The target is the bacterial HTH-type transcriptional regulator TrpI.

Target sequence: MIADTDGEPGSRKNPSRLPSLMALRCFAAAARTQNFSQAAGSLHLTHGAVSRAVRMLEDDLGLALFERRNRGVFLTEAGRRLQRAVDEGFGLIEEATRELRHSAREAPLVLSCEPTLLMRWLIPRWPGFQARHPDAAVHLVAGGGPFSFDGGIDLAIRRNDFDWPASVQAQPLFEEKVGPVCSPGRVDAFFDTTGASPSLRRDAVRLHTRTRPQAWPSWMQMQGASAGAGGKEQVFEHFYFSLQAAVAGLGVAIGPWHLVCDDLASGVLAAPLGFVADGSGYFLLSPQKPAAGRQRQLLDWLLSVV

Starting binder: SRRFRRFRGMSRRERRALFRLLKRQLRRNAEYYERNVRKLIRMSKDPEEKEFYKELLKEMREFHEELMKMLEEMAK

Co-folded model of the target and the binder:
Amino acid sequence: MIADTDGEPGSRKNPSRLPSLMALRCFAAAARTQNFSQAAGSLHLTHGAVSRAVRMLEDDLGLALFERRNRGVFLTEAGRRLQRAVDEGFGLIEEATRELRHSAREAPLVLSCEPTLLMRWLIPRWPGFQARHPDAAVHLVAGGGPFSFDGGIDLAIRRNDFDWPASVQAQPLFEEKVGPVCSPGRVDAFFDTTGASPSLRRDAVRLHTRTRPQAWPSWMQMQGASAGAGGKEQVFEHFYFSLQAAVAGLGVAIGPWHLVCDDLASGVLAAPLGFVADGSGYFLLSPQKPAAGRQRQLLDWLLSVV
Amino acid sequence: SRRFRRFRGMSRRERRALFRLLKRQLRRNAEYYERNVRKLIRMSKDPEEKEFYKELLKEMREFHEELMKMLEEMAK
Repeated sequence: MIADTDGEPGSRKNPSRLPSLMALRCFAAAARTQNFSQAAGSLHLTHGAVSRAVRMLEDDLGLALFERRNRGVFLTEAGRRLQRAVDEGFGLIEEATRELRHSAREAPLVLSCEPTLLMRWLIPRWPGFQARHPDAAVHLVAGGGPFSFDGGIDLAIRRNDFDWPASVQAQPLFEEKVGPVCSPGRVDAFFDTTGASPSLRRDAVRLHTRTRPQAWPSWMQMQGASAGAGGKEQVFEHFYFSLQAAVAGLGVAIGPWHLVCDDLASGVLAAPLGFVADGSGYFLLSPQKPAAGRQRQLLDWLLSVV
Repeated sequence: SRRFRRFRGMSRRERRALFRLLKRQLRRNAEYYERNVRKLIRMSKDPEEKEFYKELLKEMREFHEELMKMLEEMAK
């Protein structure tokens, strides 16, 4: 028979029990900001309440989770371990409750995707997602660059060419690779294929994309090449326009691989010089790490088709 | 205007043949992307989702017509 002892609650009575959920919430908020006042504000509690909850948690575990220094509060190694576990666990709970509140009929997830990637890559593959997950109501919208999750977007596919808030969770989907592409019937006009390896002719017509004005200069720098002074240039507003112009035989565009892969497979574009990584990538952005339900199904499917 | 020198080394007949081929290729390519959008229009059960795909298809077709006009002008 186990006797109850008054002065030492929890230390010897239940070795496998979970700590207080309120203490874990206070800890997670403090860990995220490393500022007890800021954590208290976000939880609508006082600084003292958050500090006491964290201290109780440390006492319960027998470990320090924070170190206090002159100008701030910092996580210990034990604190970082606990933070990862708590963030993952609360993330699962939050996603499950969100799904329970949503009716599939009443509240589809909204996935925002850059227009050209949407039109040239995602839409051709989207029936595959719908067939695999017919009960996952996900609606597509077009959008690029900065946005807010408060404005009716639940998830976004974006290239990392702008800064997003540190609170946004970003899961890598694919590396961006770029290379010059043109109609196969125009390869001899724009490329010299008679040497040891193909090269871009100095007088090739270059098709520029206004939303990526550095595409040609950056590719040339990566290749150690310089632009020919005599080549003609044409500028189009978006990659959808410039890539269609390349299909039409008007010139050579710098094509991101995911925007041209279907055209390469069908033979309406050629890439005589292949593709190189440009140091950027595409990410699935979300307010919470996708852990279960429709968001996880979407992430897993995206990773399977990249 | 009927200028052979727009495409260096090509006769007028060769240039017209090239542009006919480029137009055919562009139509086939545009149809690939448009039919994938039309498939989603048919599969969609939600009116707002269906309207999104219809507006997207309209934009794709408007650009296709602009590009065809550009090819016609370059072929002159």

All structures and binding effects described here are computed predictions rather than measurements.

## Round 1

Would the starting binder bind better or worse with serine in place of Arg8, glutamate in place of Tyr33 and serine in place of Leu71?

Far worse, by prediction. Tyr33 packs against and hydrogen-bonds to the target's Arg120 and Asp263. Glutamate forms a salt bridge with Arg120 but brings negative charge near Asp263, a plausible penalty. Ser71 also gives up most of leucine's contact with target Ala248. The starting binder remains the baseline.

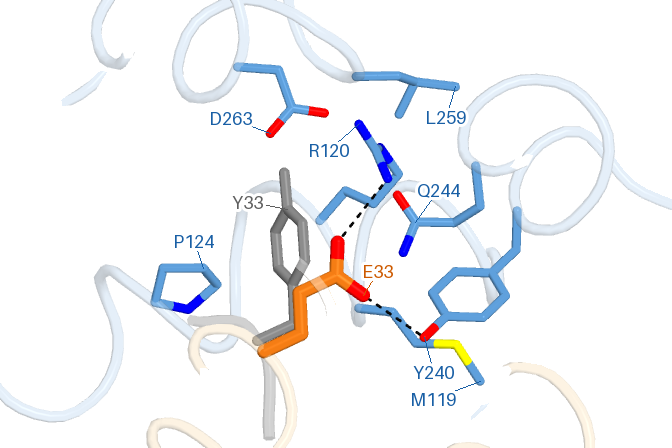
Glutamate in place of Tyr33 near Arg120 and Asp263, with the old side chain gray, the new one orange and target residues blue. Only one of the repeated predictions is pictured each time, with dashes for its possible hydrogen bonds; the text counts only contacts that most of the models share.

## Round 2

What's the verdict on histidine in place of Asn36 and leucine in place of Phe52?

Unfavourable, with weaker predicted binding. Phe52 rests against the target's Leu118, Val141 and Ala142, while the smaller leucine finds no lasting contact. His36 adds contact with target Ile123, and the binder shifts position. Neither substitution is kept.

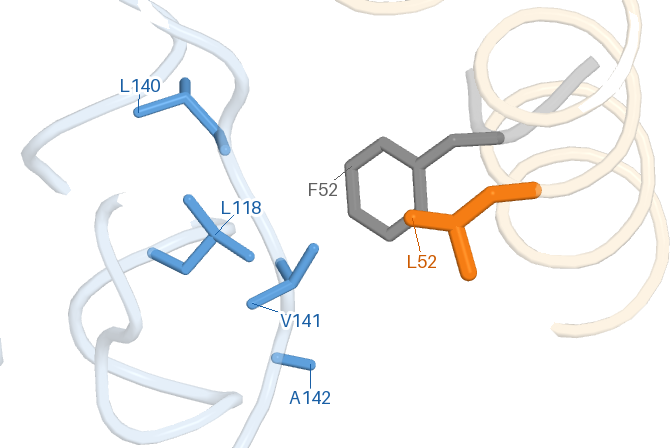
Leucine in place of Phe52, beside target Leu118, Val141 and Ala142.

## Round 3

Is tyrosine in place of Arg8, with leucine in place of Phe52, a gain or a loss?

Seemingly a loss in modelled binding, so the baseline stands. Position 8 has no stable target contact either way, and Leu52 again leaves the hydrophobic patch. Losing the ring is the likely shared cause.

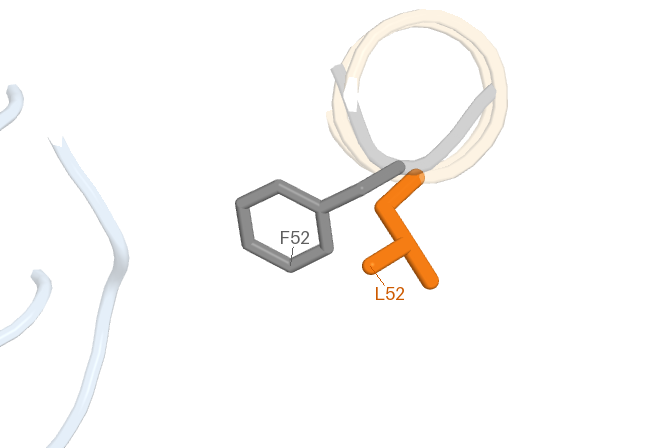
Leucine in place of Phe52, with the old binder overlaid on the new pose and no target residue near enough to draw.

## Round 4

Do aspartates in place of Arg3 and Arg6, with asparagine in place of Gln25, make the binder stickier?

Yes, it is predicted to be stickier and becomes the baseline. The contacts offer little explanation. Asp3 only grazes target Lys232, Asp6 has no regular partner, and Asn25 touches target Val268 more lightly than glutamine does. Elsewhere, binder His64 gains a hydrogen bond to target Tyr240.

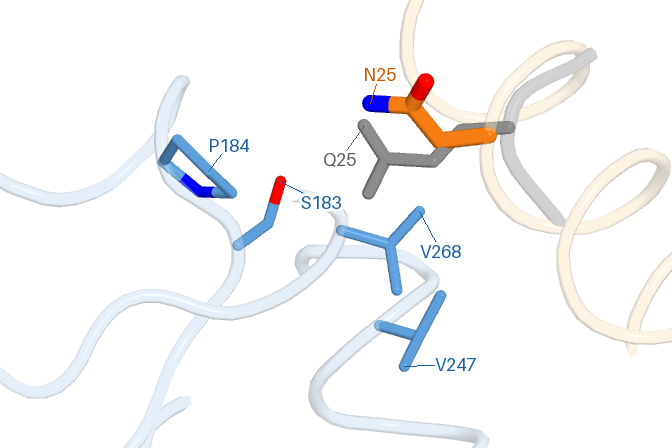
Asparagine in place of Gln25, near target Ser183, Val247 and Val268.

## Round 5

Would aspartates in place of Asn36 and Glu49, with glutamate in place of Phe52, hurt the binder's grip?

Yes, computed binding weakens, and all three are dropped. Asp49 hydrogen-bonds to target His139 and Asp36 adds contact with target Ile123, but Glu52 only skims the strand that phenylalanine covers. A charged group probably suits that nonpolar surface poorly.

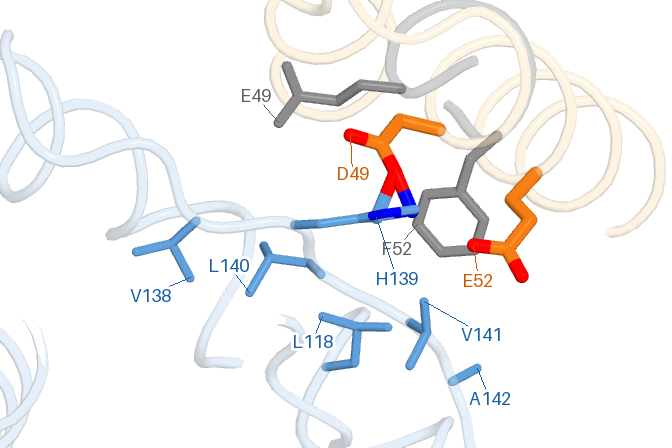
Glutamate in place of Phe52 and aspartate in place of Glu49, along target residues Val138 to Ala142.

## Round 6

Would lysine in place of Arg28, serine in place of Asn29 and isoleucine in place of Tyr53 bind better or worse than the baseline?

Better, the prediction says, and all three carry forward. Lys28 keeps the hydrogen bond to the backbone of target Ser266 and adds packing on Val268. Ser29 preserves asparagine's bonds to target Gln244 and Asp263 with less bulk. Position 53 makes only glancing contact either way. No single substitution can be credited.

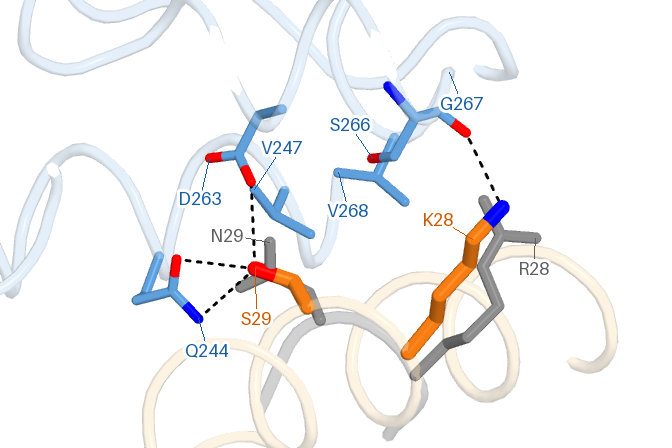
Serine in place of Asn29 and lysine in place of Arg28, near target Gln244, Asp263, Ser266 and Val268.

## Round 7

What's the verdict on tyrosine in place of Leu21 and valine in place of Phe63?

Favourable: predicted binding improves, making this the new baseline. Tyr21 lies against target Gly185, which leucine hardly reaches. Val63 keeps contact with target Phe241 and trades Phe236 and Gln244 for Tyr240. Binder Leu26 and Glu66 now meet target Gln244 and Phe241 respectively, so the smaller residue may let both helices settle.

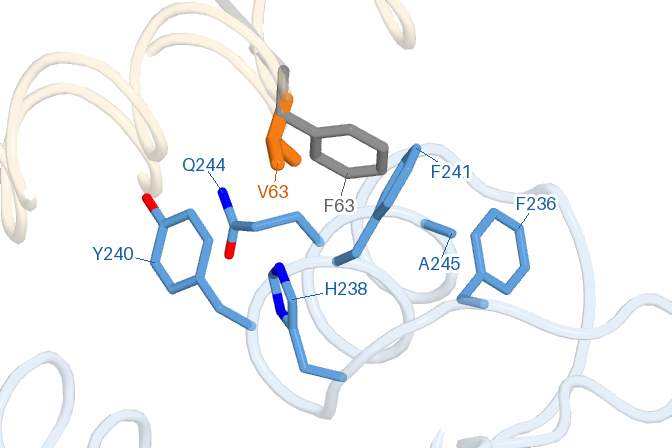
Valine in place of Phe63, among target Phe236, Tyr240, Phe241 and Gln244.

## Round 8

Are tryptophan in place of Leu18, tyrosine in place of Ser29 and isoleucine in place of Met60 a gain or a loss?

Seemingly a large loss in predicted binding, and none is kept. Tyr29 touches more of the target and bonds to its Arg120, but forfeits the bonds to Gln244 and Asp263 that both serine and asparagine make. It may be too bulky here. Ile60 also loses target Tyr240, while Trp18 adds contact with target Gly185.

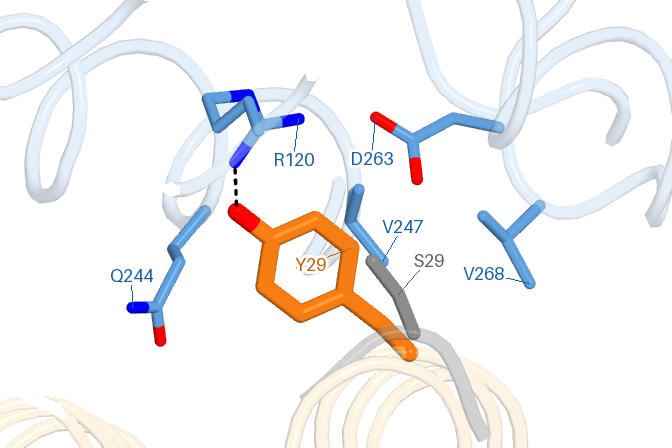
Tyrosine in place of Ser29, among target Arg120, Gln244 and Asp263.

## Round 9

Do tyrosine in place of Arg2 and serine in place of Ala30 make the binder stickier?

No, it is modelled as about equally sticky, so the baseline stays. Tyr2 hydrogen-bonds to target Gln234 and leans on Leu250, and Ser30 bonds to target Gln244. Binder Leu26 loses its contact with Gln244, perhaps offsetting these additions.

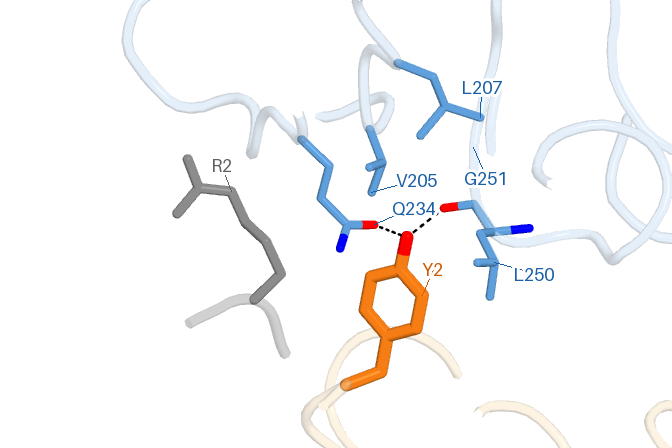
Tyrosine in place of Arg2 near target Gln234 and Leu250, with the old binder overlaid on the new pose.

## Round 10

Would serine in place of Ala30, glutamine in place of Glu49 and isoleucine in place of Met70 hurt the grip?

No, predicted binding holds steady, and the baseline is unchanged. Ser30 repeats its bond to target Gln244. Like glutamate, Gln49 contacts target His139 and bonds to the Leu140 backbone, suggesting that the charge is dispensable. Ile70 takes over methionine's contact with target Leu250.

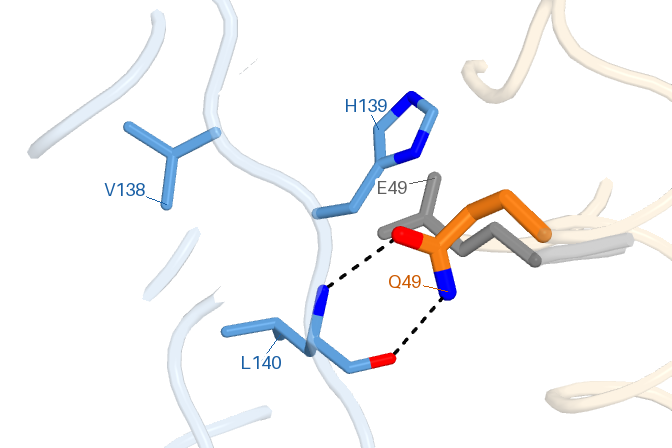
Glutamine in place of Glu49, beside target His139 and Leu140.

## Round 11

Would aspartate in place of Arg8 and phenylalanine in place of Met74 bind better or worse?

Neither; the prediction is about the same, and the baseline stands. Position 8 still has no partner. Phe74 loses methionine's contact with target Leu250, which therefore looks peripheral.

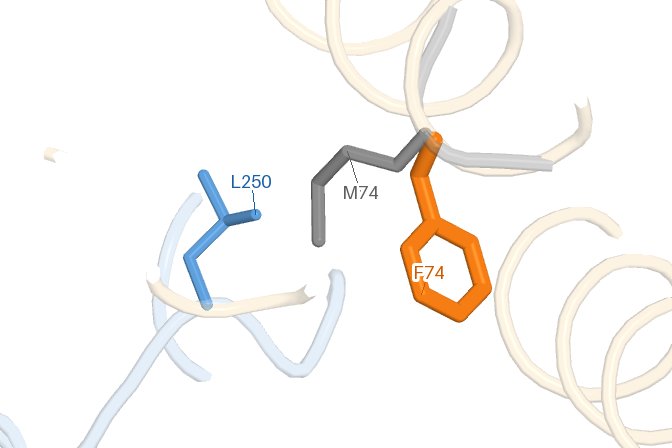
Phenylalanine in place of Met74, near target Leu250.

## Round 12

What's the verdict on valine in place of Asp46, methionine in place of Glu49 and tyrosine in place of Phe52?

Unfavourable: computed binding weakens, and these are discarded. Val46 loses target His139, and Met49 cannot keep glutamate's bond to the target's Leu140 backbone. Tyr52 gains a bond to the backbone of target Ala142 but loses Leu118, like every other replacement tried for Phe52. Any of these losses could contribute.

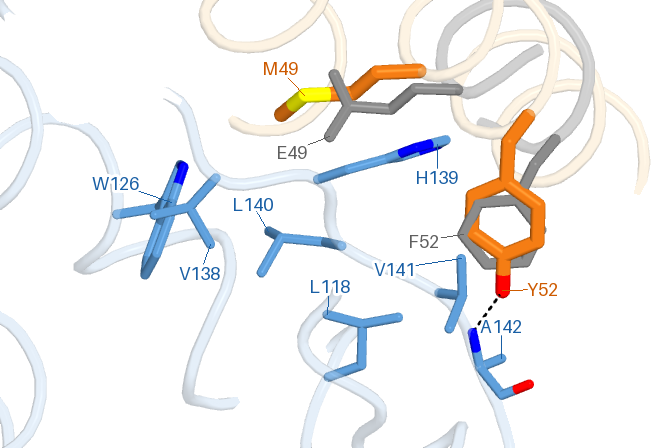
Tyrosine in place of Phe52 and methionine in place of Glu49, near target Leu118, His139, Leu140 and Ala142.

## Round 13

Are glutamines in place of Asp3 and Tyr33, with asparagine in place of Leu40, a gain or a loss?

Seemingly a wash in predicted binding, leaving the baseline as it is. Gln33 exchanges bonds to target Arg120 and Asp263 for bonds to Tyr240 and Gln244. Its tolerance fits the idea that glutamate's charge is a liability here. Asn40 keeps contact with target Ile123 and bonds to its backbone, while Gln3 only brushes the target.

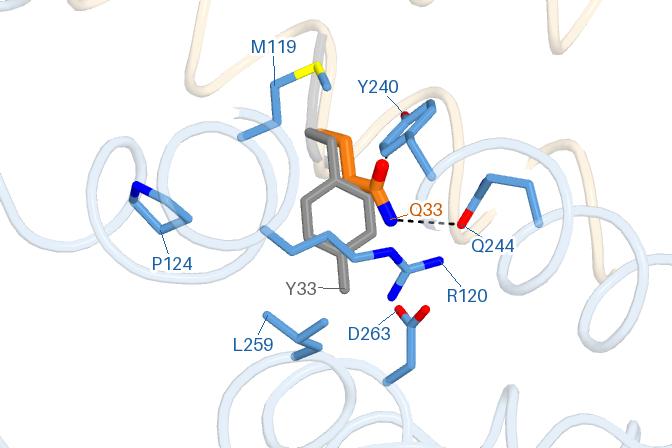
Glutamine in place of Tyr33, among target Arg120, Tyr240, Gln244 and Asp263.

## Round 14

Do histidine in place of Phe4, phenylalanine in place of Leu40 and serine in place of Met70 make the binder stickier?

No, predicted stickiness is about equal, and none is adopted. Phe40 extends from target Ile123 to Trp126 and Leu140, while His4 and Ser70 lose touch with target Leu250. These changes may cancel, or simply matter little.

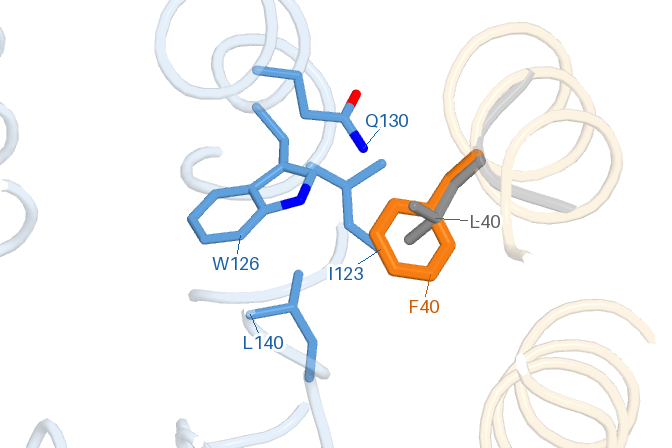
Phenylalanine in place of Leu40, beside target Ile123, Trp126 and Leu140.

## What the target wants

The best design is the round 7 baseline, which combines the substitutions of rounds 4, 6 and 7 and is predicted to bind far better than the start.

Final binder: SRDFRDFRGMSRRERRALFRYLKRNLRKSAEYYERNVRKLIRMSKDPEEKEFIKELLKEMREVHEELMKMLEEMAK

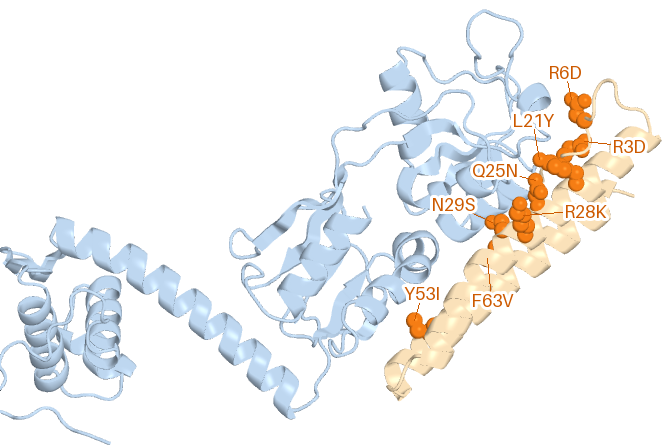
The final complex, with the target pale blue, the binder pale orange and side chains that differ from the start as orange spheres.

On the binder's first helix, the predictions favor a small polar residue at 29, bonding to target Gln244 and Asp263, and an uncharged hydrogen-bonding residue at 33. The best design also has Tyr21 against target Gly185 and Lys28 reaching target Ser266.

On the second helix, they most consistently favor phenylalanine at 52, covering target Leu118, Val141 and Ala142. They also favor glutamate or glutamine at 49 for the target's Leu140 backbone, and nonpolar Met60 and Val63 against target Tyr240. Binder positions 8, 40, 70 and 74 appear tolerant.

Although every substitution was tested alongside others, the predictions argue against replacing Phe52, adding bulk at 29 or placing negative charge at 33. Extra contacts alone do not reliably improve modelled binding.